# A nanobody against a MerR-type protein, mutant by mutant

Let me begin with a histidine. It sat on a strand of our target, an HTH MerR-type domain-containing protein from Lachnospiraceae, and side chains from several parts of the starting nanobody converged on its ring. Nearby lay arginines, a pair of cysteines and a helix bearing aspartates.

Here is the target, which may be one domain of the full protein: MEKALLTSKDASNLIGCSQSTLRNYEVEGLIIPVMKVGKRRYYSSSQVQKFIVECCGGSDEIAYVQGRFFMTSLDVQQRLSLSYEALDELDKQGVLSPCRRLPLSHKRLYSERDVENFISSL

And here is the starting nanobody: EVQLVESGGGLVQAGGSLRLSCAASGSISSFIMMGWYRQAPGKQRVVVASITSGGSTYYSNSVKGRFTISRDNAKNTVYLQMNSLKPEDTAVYYCWLWKPGSGDYWGQGTQVTVSS

The two are predicted to dock like this:
């Protein structure tokens, strides 16, 4: 499973960013496709996992398929009817925290599973 | 608990240079992202520059080519070299560190004032 070449779509989905954001990461030298065939870019799974760990603060376990669906801070605020400040406080308390953060924008990404678990604990 | 202390701010003429330092009270090696934000009067705090634990750097478009971020893990310090300063760079500059599960760490801020 971890040895497959990944398309830009697959890689961006695993990271939690758009394909245009992934292209910006290439332009900035943050992650470079291991292979280009025509217009198509390919990434190795190990390369993407390393990027997630070293540049986004994710864990290797989070990089696999479970928890792949991500919510932005705005998505979480809307889902929970919380202010930015309340969501930030939950993070500071370690109650509900981003599972990773995207380079360049510093956008917080929450796993849907963590948000569901938080809701279930209420 | 890691505490952050900024230094190196001050008054400088346009075209001048300043070097900001952010000394951490503990090891910075566990942090995934480190950087500098700034807040001009009446405006939101915005990112200026950041560096990841993997060594990748980011600069906002307004400072790219003029500012350089770096870190020294042995000294637990993050730096911002600011060259070709403009009046628009006038702000309070905040050191920022982040790692998963602990939230954001902020310094108290250091004032940078660029006169014309």
């Amino acid at each position: 499973m971890e040895k497959a070449l990944l398309t830009s779509k697959d890689a961006s989905n695993l990271i939690g960013c758009s394909q245009s954001t992934l292209r910006n990461y290439e332009v900035e030298g943050l992650i470079i496709p291991v292979m280009k065939v025509g217009k198509r870019r390919y990434y190795s799974s190990s390369q993407v996992q390393k990027f997630i760990v070293e540049c986004c603060g994710g864990s290797d376990e989070i990089a696999y398929v479970q928890g792949r669906f991500f919510m932005t801070s705005l998505d979480v605020q809307q889902r929970l009817s919380l202010s930015y400040e309340a969501l930030d406080e939950l993070d500071k308390q370690g109650v509900l925290s981003p599972c990773r953060r995207l380079p360049l924008s510093h956008k917080r990404l929450y796993s849907e599973r963590d948000v569901e678990n938080f809701i279930s604990s209420l | 608990e890691v505490q952050l202390v900024e230094s190196g701010g001050g008054l400088v003429q346009a075209g001048g240079s300043l070097r900001l330092s952010c000394a951490a009270s503990g090891s910075i090696s566990s942090f995934i992202m480190m950087g500098w934000y700034r807040q001009a009067p009446g405006k939101q705090r915005v990112v200026v520059a950041s560096i990841t634990s993997g060594g990748s750097t980011y600069y906002s478009n307004s400072v790219k080519g003029r500012f350089t971020i770096s870190r020294d893990n042995a000294k637990n310090t993050v730096y911002l070299q600011m060259n070709s300063l403009k009046p628009e760079d006038t702000a309070v500059y905040y050191c920022w560190l982040w790692k998963p599960g602990s939230g954001d760490y902020w310094g108290q801020g250091t004032q940078v004032t660029v006169s014309s």

Numbering runs sequentially along each chain, with no antibody scheme, which makes our histidine H106. Every structure and binding effect I describe was computed, and only experiments could confirm them. Each mutant was compared with the parent sequence, meaning the best design up to that point, and I will tell you whenever the parent changed.

## W98E

W98E was predicted to be severely damaging. In the binder's CDR3, W98 had lain against the target's R100 and R101, and with glutamate there the model could no longer place the nanobody reliably. You might expect an acid to suit arginines. But arginine also stacks well on aromatic rings, and I infer that the broad face of tryptophan mattered more than an opposite charge.

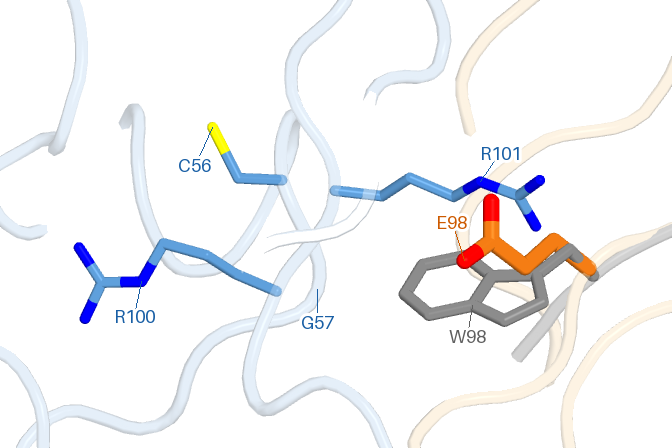
W98E laid onto the parent's pose near target R100 and R101, with the old side chain gray, the new one orange and target residues blue. The close-ups each come from a single predicted structure, whose polar contacts are dashed; the text follows the consensus of the predictions, so the two can differ.

## M33A

The M33A mutant was a far poorer predicted binder. Methionine had reached from CDR1 to the target's R101 and H106, whereas the alanine version had no trustworthy binding arrangement. A lone methyl group cannot span that distance, so the mutation probably left a hollow near the middle of the interface.

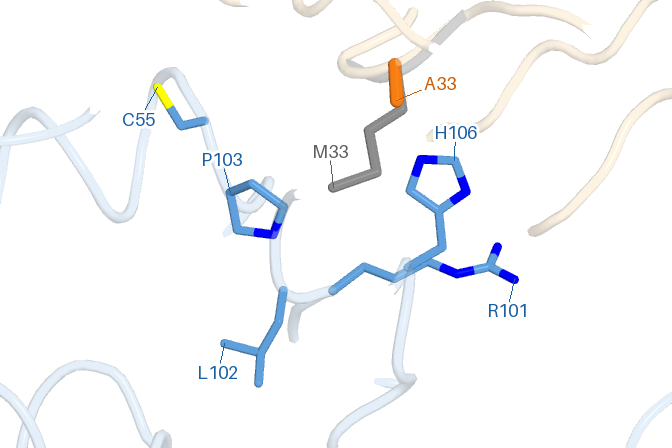
M33A superimposed on the parent's pose, with target R101, P103 and H106.

## T52M + W98Q

With T52M + W98Q, the modelled interface deteriorated sharply. The binder's T52, in CDR2, had rested on target C55, and W98 on the two arginines; the mutant's placement was uncertain altogether. Glutamine offered no ring for stacking, and methionine may have been too long for the threonine's spot, but the pair did not let us divide the blame.

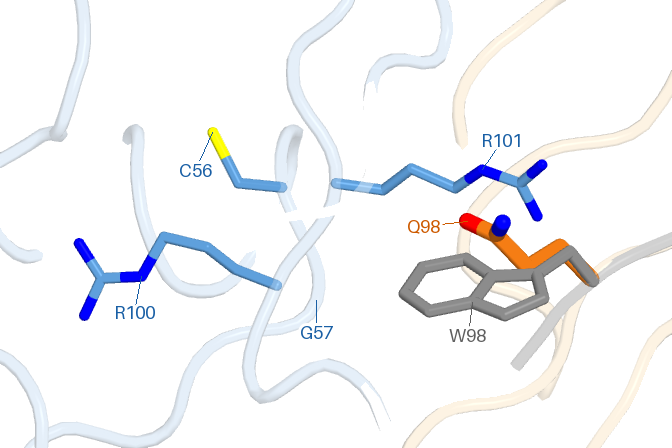
W98Q set on the parent's pose beside target R100 and R101.

## T52S + G103L

T52S + G103L was expected to be a much weaker binder, and it yielded no dependable pose. Serine kept the hydroxyl of T52 but dropped a methyl group that may have helped it sit against target C55. In CDR3, G103 had only grazed target D91, yet leucine added bulk and restricted the backbone. Either mutation could have been responsible.

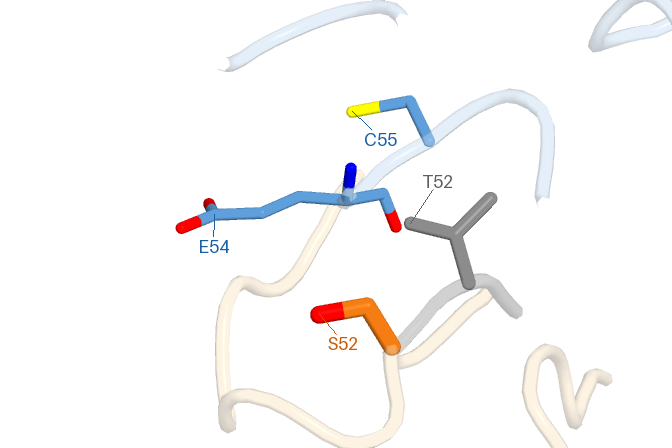
T52S with target E54 and C55.

## Y58L + W96N

Y58L + W96N was predicted to diminish binding greatly. The binder's Y58, in CDR2, had leaned on target L104, while W96, in CDR3, had pressed against H106. With both rings gone, no convincing complex emerged. The smaller replacements presumably covered too little of the target, although neither was tested alone.

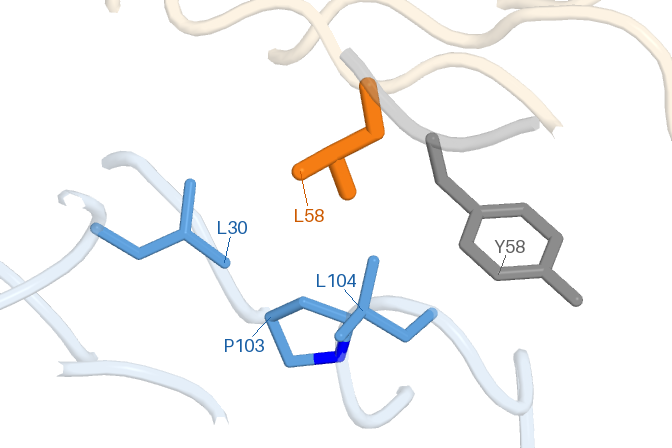
Y58L near target L30, P103 and L104.

## M33I

M33I gave a poorer predicted binder, though the drop was less severe than with alanine. The methionine's contacts with target R101 and H106 again gave way to an uncertain pose. Isoleucine is similarly hydrophobic, but it branches near the backbone and reaches less far. So greasiness alone seemed insufficient here; shape apparently counted too.

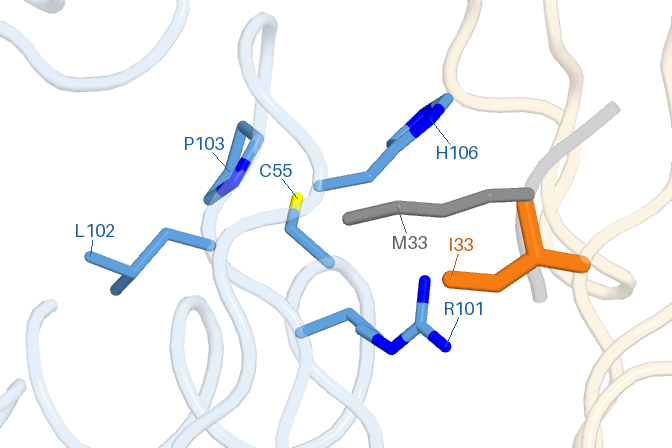
M33I beside target R101, P103 and H106.

## W98L

W98L was predicted to be highly damaging. Where tryptophan had covered target R100 and R101, leucine left the model without a settled docking position. Now both an acid and an aliphatic side chain had fallen short as single mutations, which strengthened the inference that these arginines favored a large, flat ring.

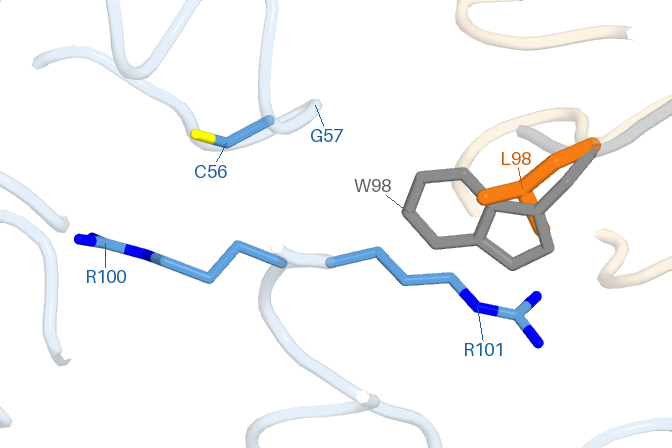
W98L overlaid on the parent's pose, with target R100 and R101.

## M33F + Y58F

M33F + Y58F was a better predicted binder and became the parent sequence. F33 kept the methionine's contacts with target R101 and H106 and also reached C56. F58 lay against target L30, C55 and P103, where tyrosine had mainly met L104. Plausibly, one ring filled the space beside the arginine and histidine while the other, lacking its hydroxyl, suited a nonpolar patch, but I cannot credit either alone.

The neighbors shifted as well. The hydrogen bond to the backbone of target E54 passed from the binder's S53 to T52. In CDR3, P100 left target G57, while W98 and the backbone of G101 gained hydrogen bonds to target D91.

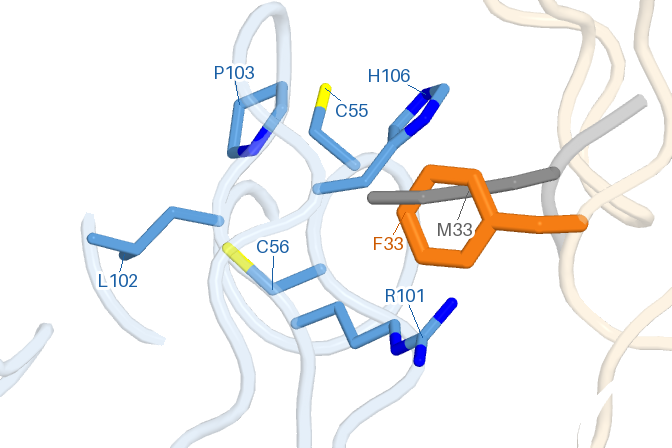
M33F among target C55, C56, R101 and H106.

## F33V + S50M

The modelled interface deteriorated badly with F33V + S50M. The binder's F33 had touched target C56, R101 and H106, and S50, in CDR2, had hydrogen-bonded to that same histidine. The mutant could not be positioned with any assurance. Valine shortened the reach on one side of H106, and methionine replaced a small hydroxyl with bulk on another; either could have unseated it.

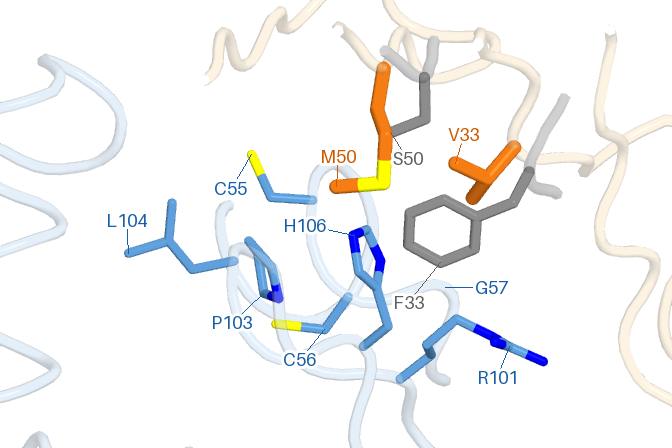
F33V + S50M with target C56, R101, L104 and H106.

## P100R + D104F

P100R + D104F was expected to be a far weaker binder, with no credible pose. In CDR3, D104 had formed salt bridges with target R101 and R108, and its backbone had hydrogen-bonded to D88, despite the two acids lying close. Phenylalanine could not supply that charge pairing. P100 had only skimmed target D91, S97 and P98, but arginine there removed a backbone constraint and added positive charge near a basic patch. Both may have contributed.

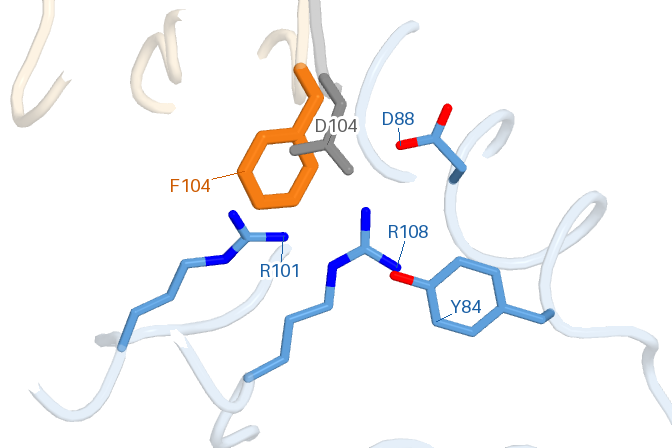
D104F placed on the parent's pose near target Y84, D88, R101 and R108.

## G101L

On its own, G101L was predicted to diminish binding drastically. The backbone of this CDR3 glycine had hydrogen-bonded to target D91 and S97, and the leucine mutant found no reliable fit. Why should a side chain disturb backbone bonds? Glycine allows close approach and turns that other residues find costly, and the loop probably needed that freedom.

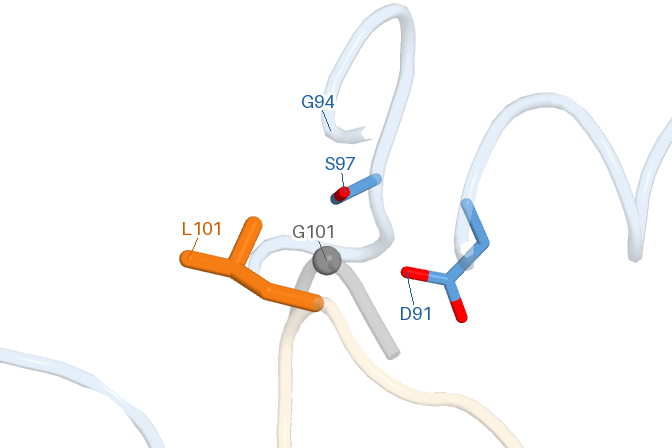
G101L beside target D91, G94 and S97.

## F33L + G103A

F33L + G103A produced a much poorer predicted binder, whose orientation on the target was unresolved. Leucine took away the flat ring that had met target C56, R101 and H106. Alanine added a methyl at G103, whose backbone in this parent hydrogen-bonded to target D91. Lost packing and a strained loop were both reasonable explanations.

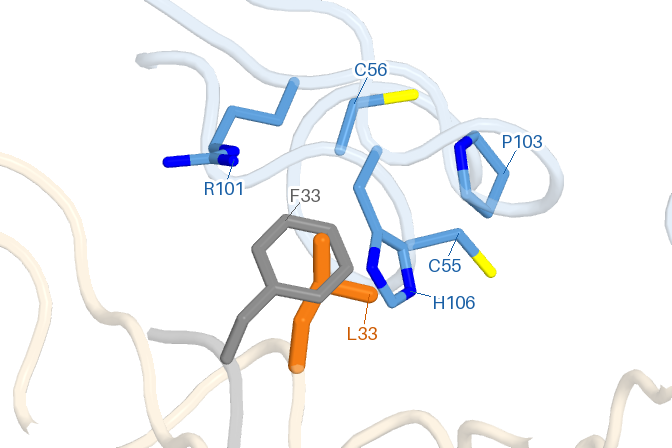
F33L with target C56, R101 and H106.

## T57S

T57S was predicted to be tolerated, leaving binding about the same, and the parent sequence stayed in place. This CDR2 threonine had only brushed target L30, and serine made no consistent contact. The methyl group apparently contributed little at the edge of the interface.

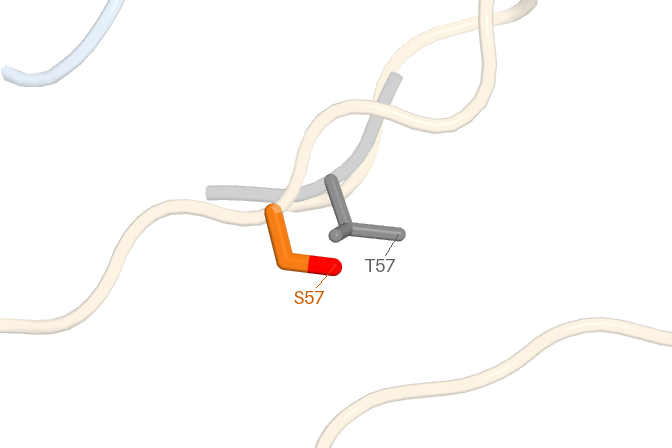
T57S, with no target residue near enough to be drawn.

## I32L

I32L was expected to be a weaker binder. In CDR1, isoleucine and leucine both rested on target G57, so the local contact did not explain the decline. Farther away, the binder's D104 lost its backbone hydrogen bond to target D88, perhaps reflecting a small shift in how the nanobody sat.

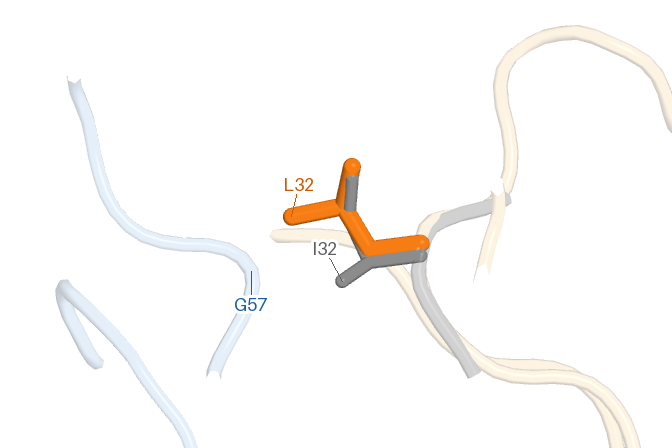
I32L next to target G57.

## T57L + S102E

T57L + S102E was predicted to be damaging. Leucine at binder position 57 made no lasting contact, where threonine had grazed target L30. In CDR3, S102 had lightly touched target D91 and K92, and E102 formed a backbone-to-backbone hydrogen bond with D91. The glutamate gained no salt bridge to K92, though, and its charge near D91 may have been a cost. The two mutations were not separated.

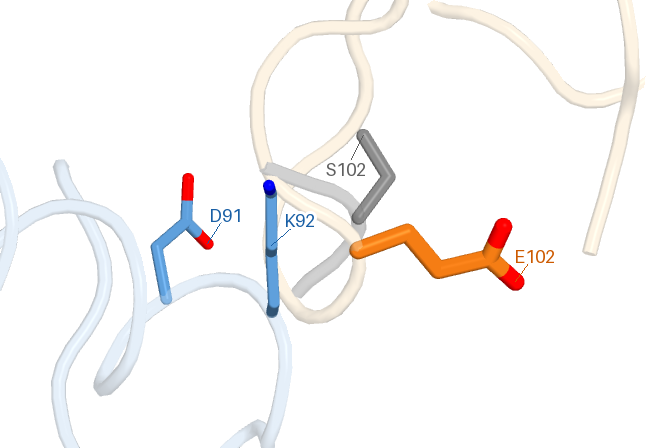
S102E near target D91 and K92.

## I32K

I32K was predicted to boost binding, and it was carried forward into the parent sequence. Lysine lay against target G57 just as isoleucine had, while the binder's W98 gained packing against target R100. No salt bridge appeared for K32, so I would not claim charge pairing. A flexible, unbranched chain may have let its neighbors settle better, but the contacts only partly explained the gain.

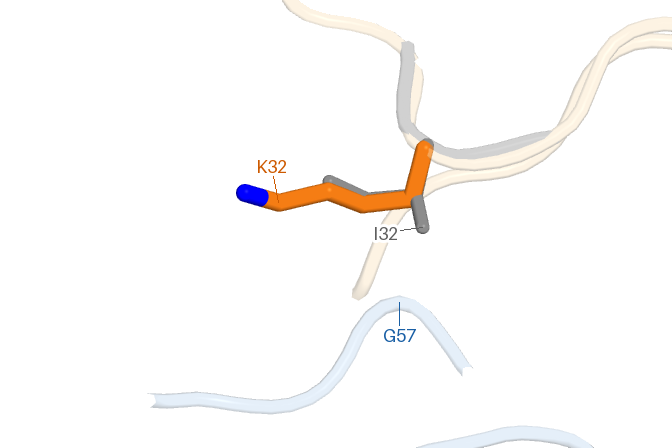
I32K next to target G57.

## S50G + F58V

For S50G + F58V, the modelled interface deteriorated greatly. The binder's S50 had both hydrogen-bonded to and packed against target H106, whereas glycine made no stable contact. V58 still reached target L30 and L104 but lost the ring's contacts with C55 and P103. Framework residue V47 also came away from H106. Thinning both the histidine's surroundings and the nonpolar patch probably cost too much, in unknown shares.

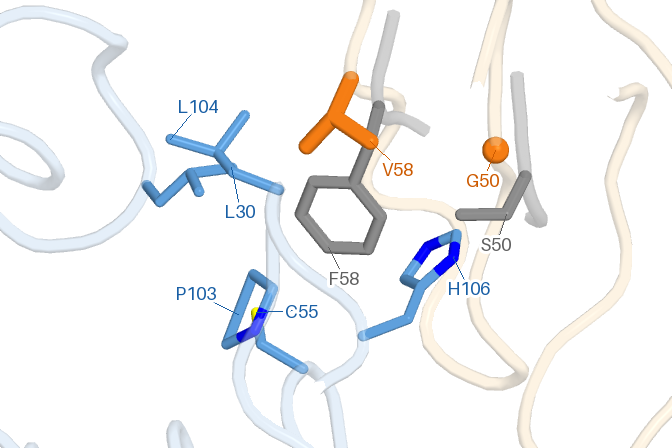
S50G + F58V with target L30, C55, P103, L104 and H106.

## Y59F + S102L

Y59F + S102L was a far poorer predicted binder. At binder position 59, in CDR2, either ring just skimmed target L104. L102 traded the serine's light touch on target D91 and K92 for a backbone-to-backbone hydrogen bond with D91. Meanwhile, the binder's G103 and D104 lost their backbone bonds to target D91 and D88, respectively. That suggested a displaced CDR3, although I could not rule out an effect of Y59F.

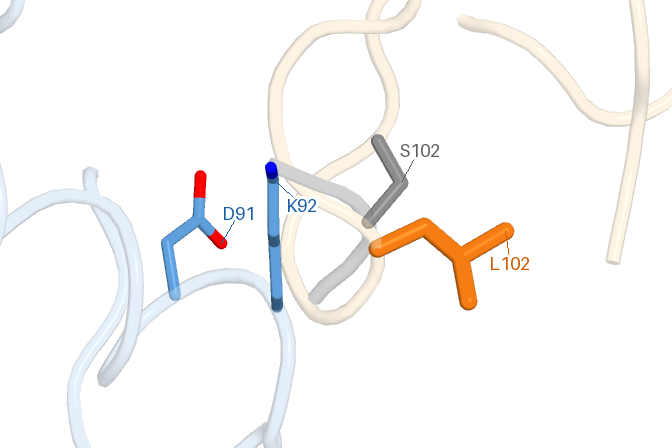
S102L near target D91 and K92.

## F33S

F33S was predicted to be severely damaging. The ring had bridged target C56, R101 and H106, and with serine no well-defined complex remained. As a single mutation, this echoed M33A: a small side chain apparently could not fill the space, whether polar or not.

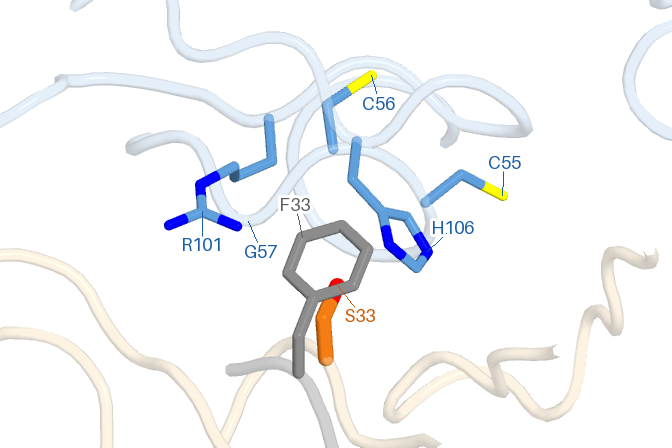
F33S with target C56, R101 and H106.

## The resulting design

The best design overall carried I32K + M33F + Y58F. It was a far better predicted binder than the starting nanobody, and its interface was modelled with confidence.

Here is its sequence: EVQLVESGGGLVQAGGSLRLSCAASGSISSFKFMGWYRQAPGKQRVVVASITSGGSTFYSNSVKGRFTISRDNAKNTVYLQMNSLKPEDTAVYYCWLWKPGSGDYWGQGTQVTVSS

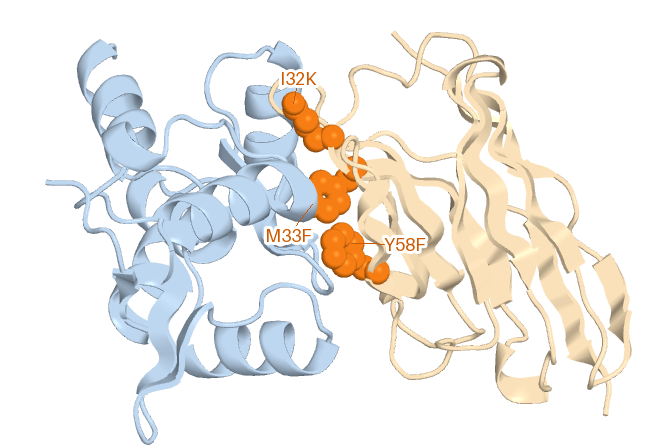
The whole final complex, with the target pale blue, the binder pale orange and the side chains that differ from the start as orange spheres.

## What this target wants

So what did the predictions favor? First, a snug enclosure for target H106. The binder's F33, V47 and W96 packed around it, while Y37 and S50 added hydrogen bonds. Position 33 needed size and reach: phenylalanine featured in the best design, methionine was workable, and small or beta-branched residues fared poorly.

Second, they favored rings and a well-placed acid. Tryptophan at binder position 98 covered target P98, R100 and R101 and hydrogen-bonded to D91, and no replacement tried matched it. Phenylalanine at 58 spanned the patch of target L30, C55, P103 and L104. The binder's D104 paired with target R101 and R108, although its value, like that of S50 and W96, was only tested alongside other mutations.

Third, they favored a close-fitting CDR3, with glycines at 101 and 103 offering backbone hydrogen bonds to target D91, and serine left at 102. Around the rim, the binder's T52 and S56 bonded to the backbone of target E54, and K64 paired with E28. Position 32 preferred lysine to isoleucine or leucine, and position 57 accepted serine.

On these predictions, the things to avoid were shrinking the aromatic side chains, giving up the polar contacts to the histidine and arginines, and adding bulk to the CDR3 turn.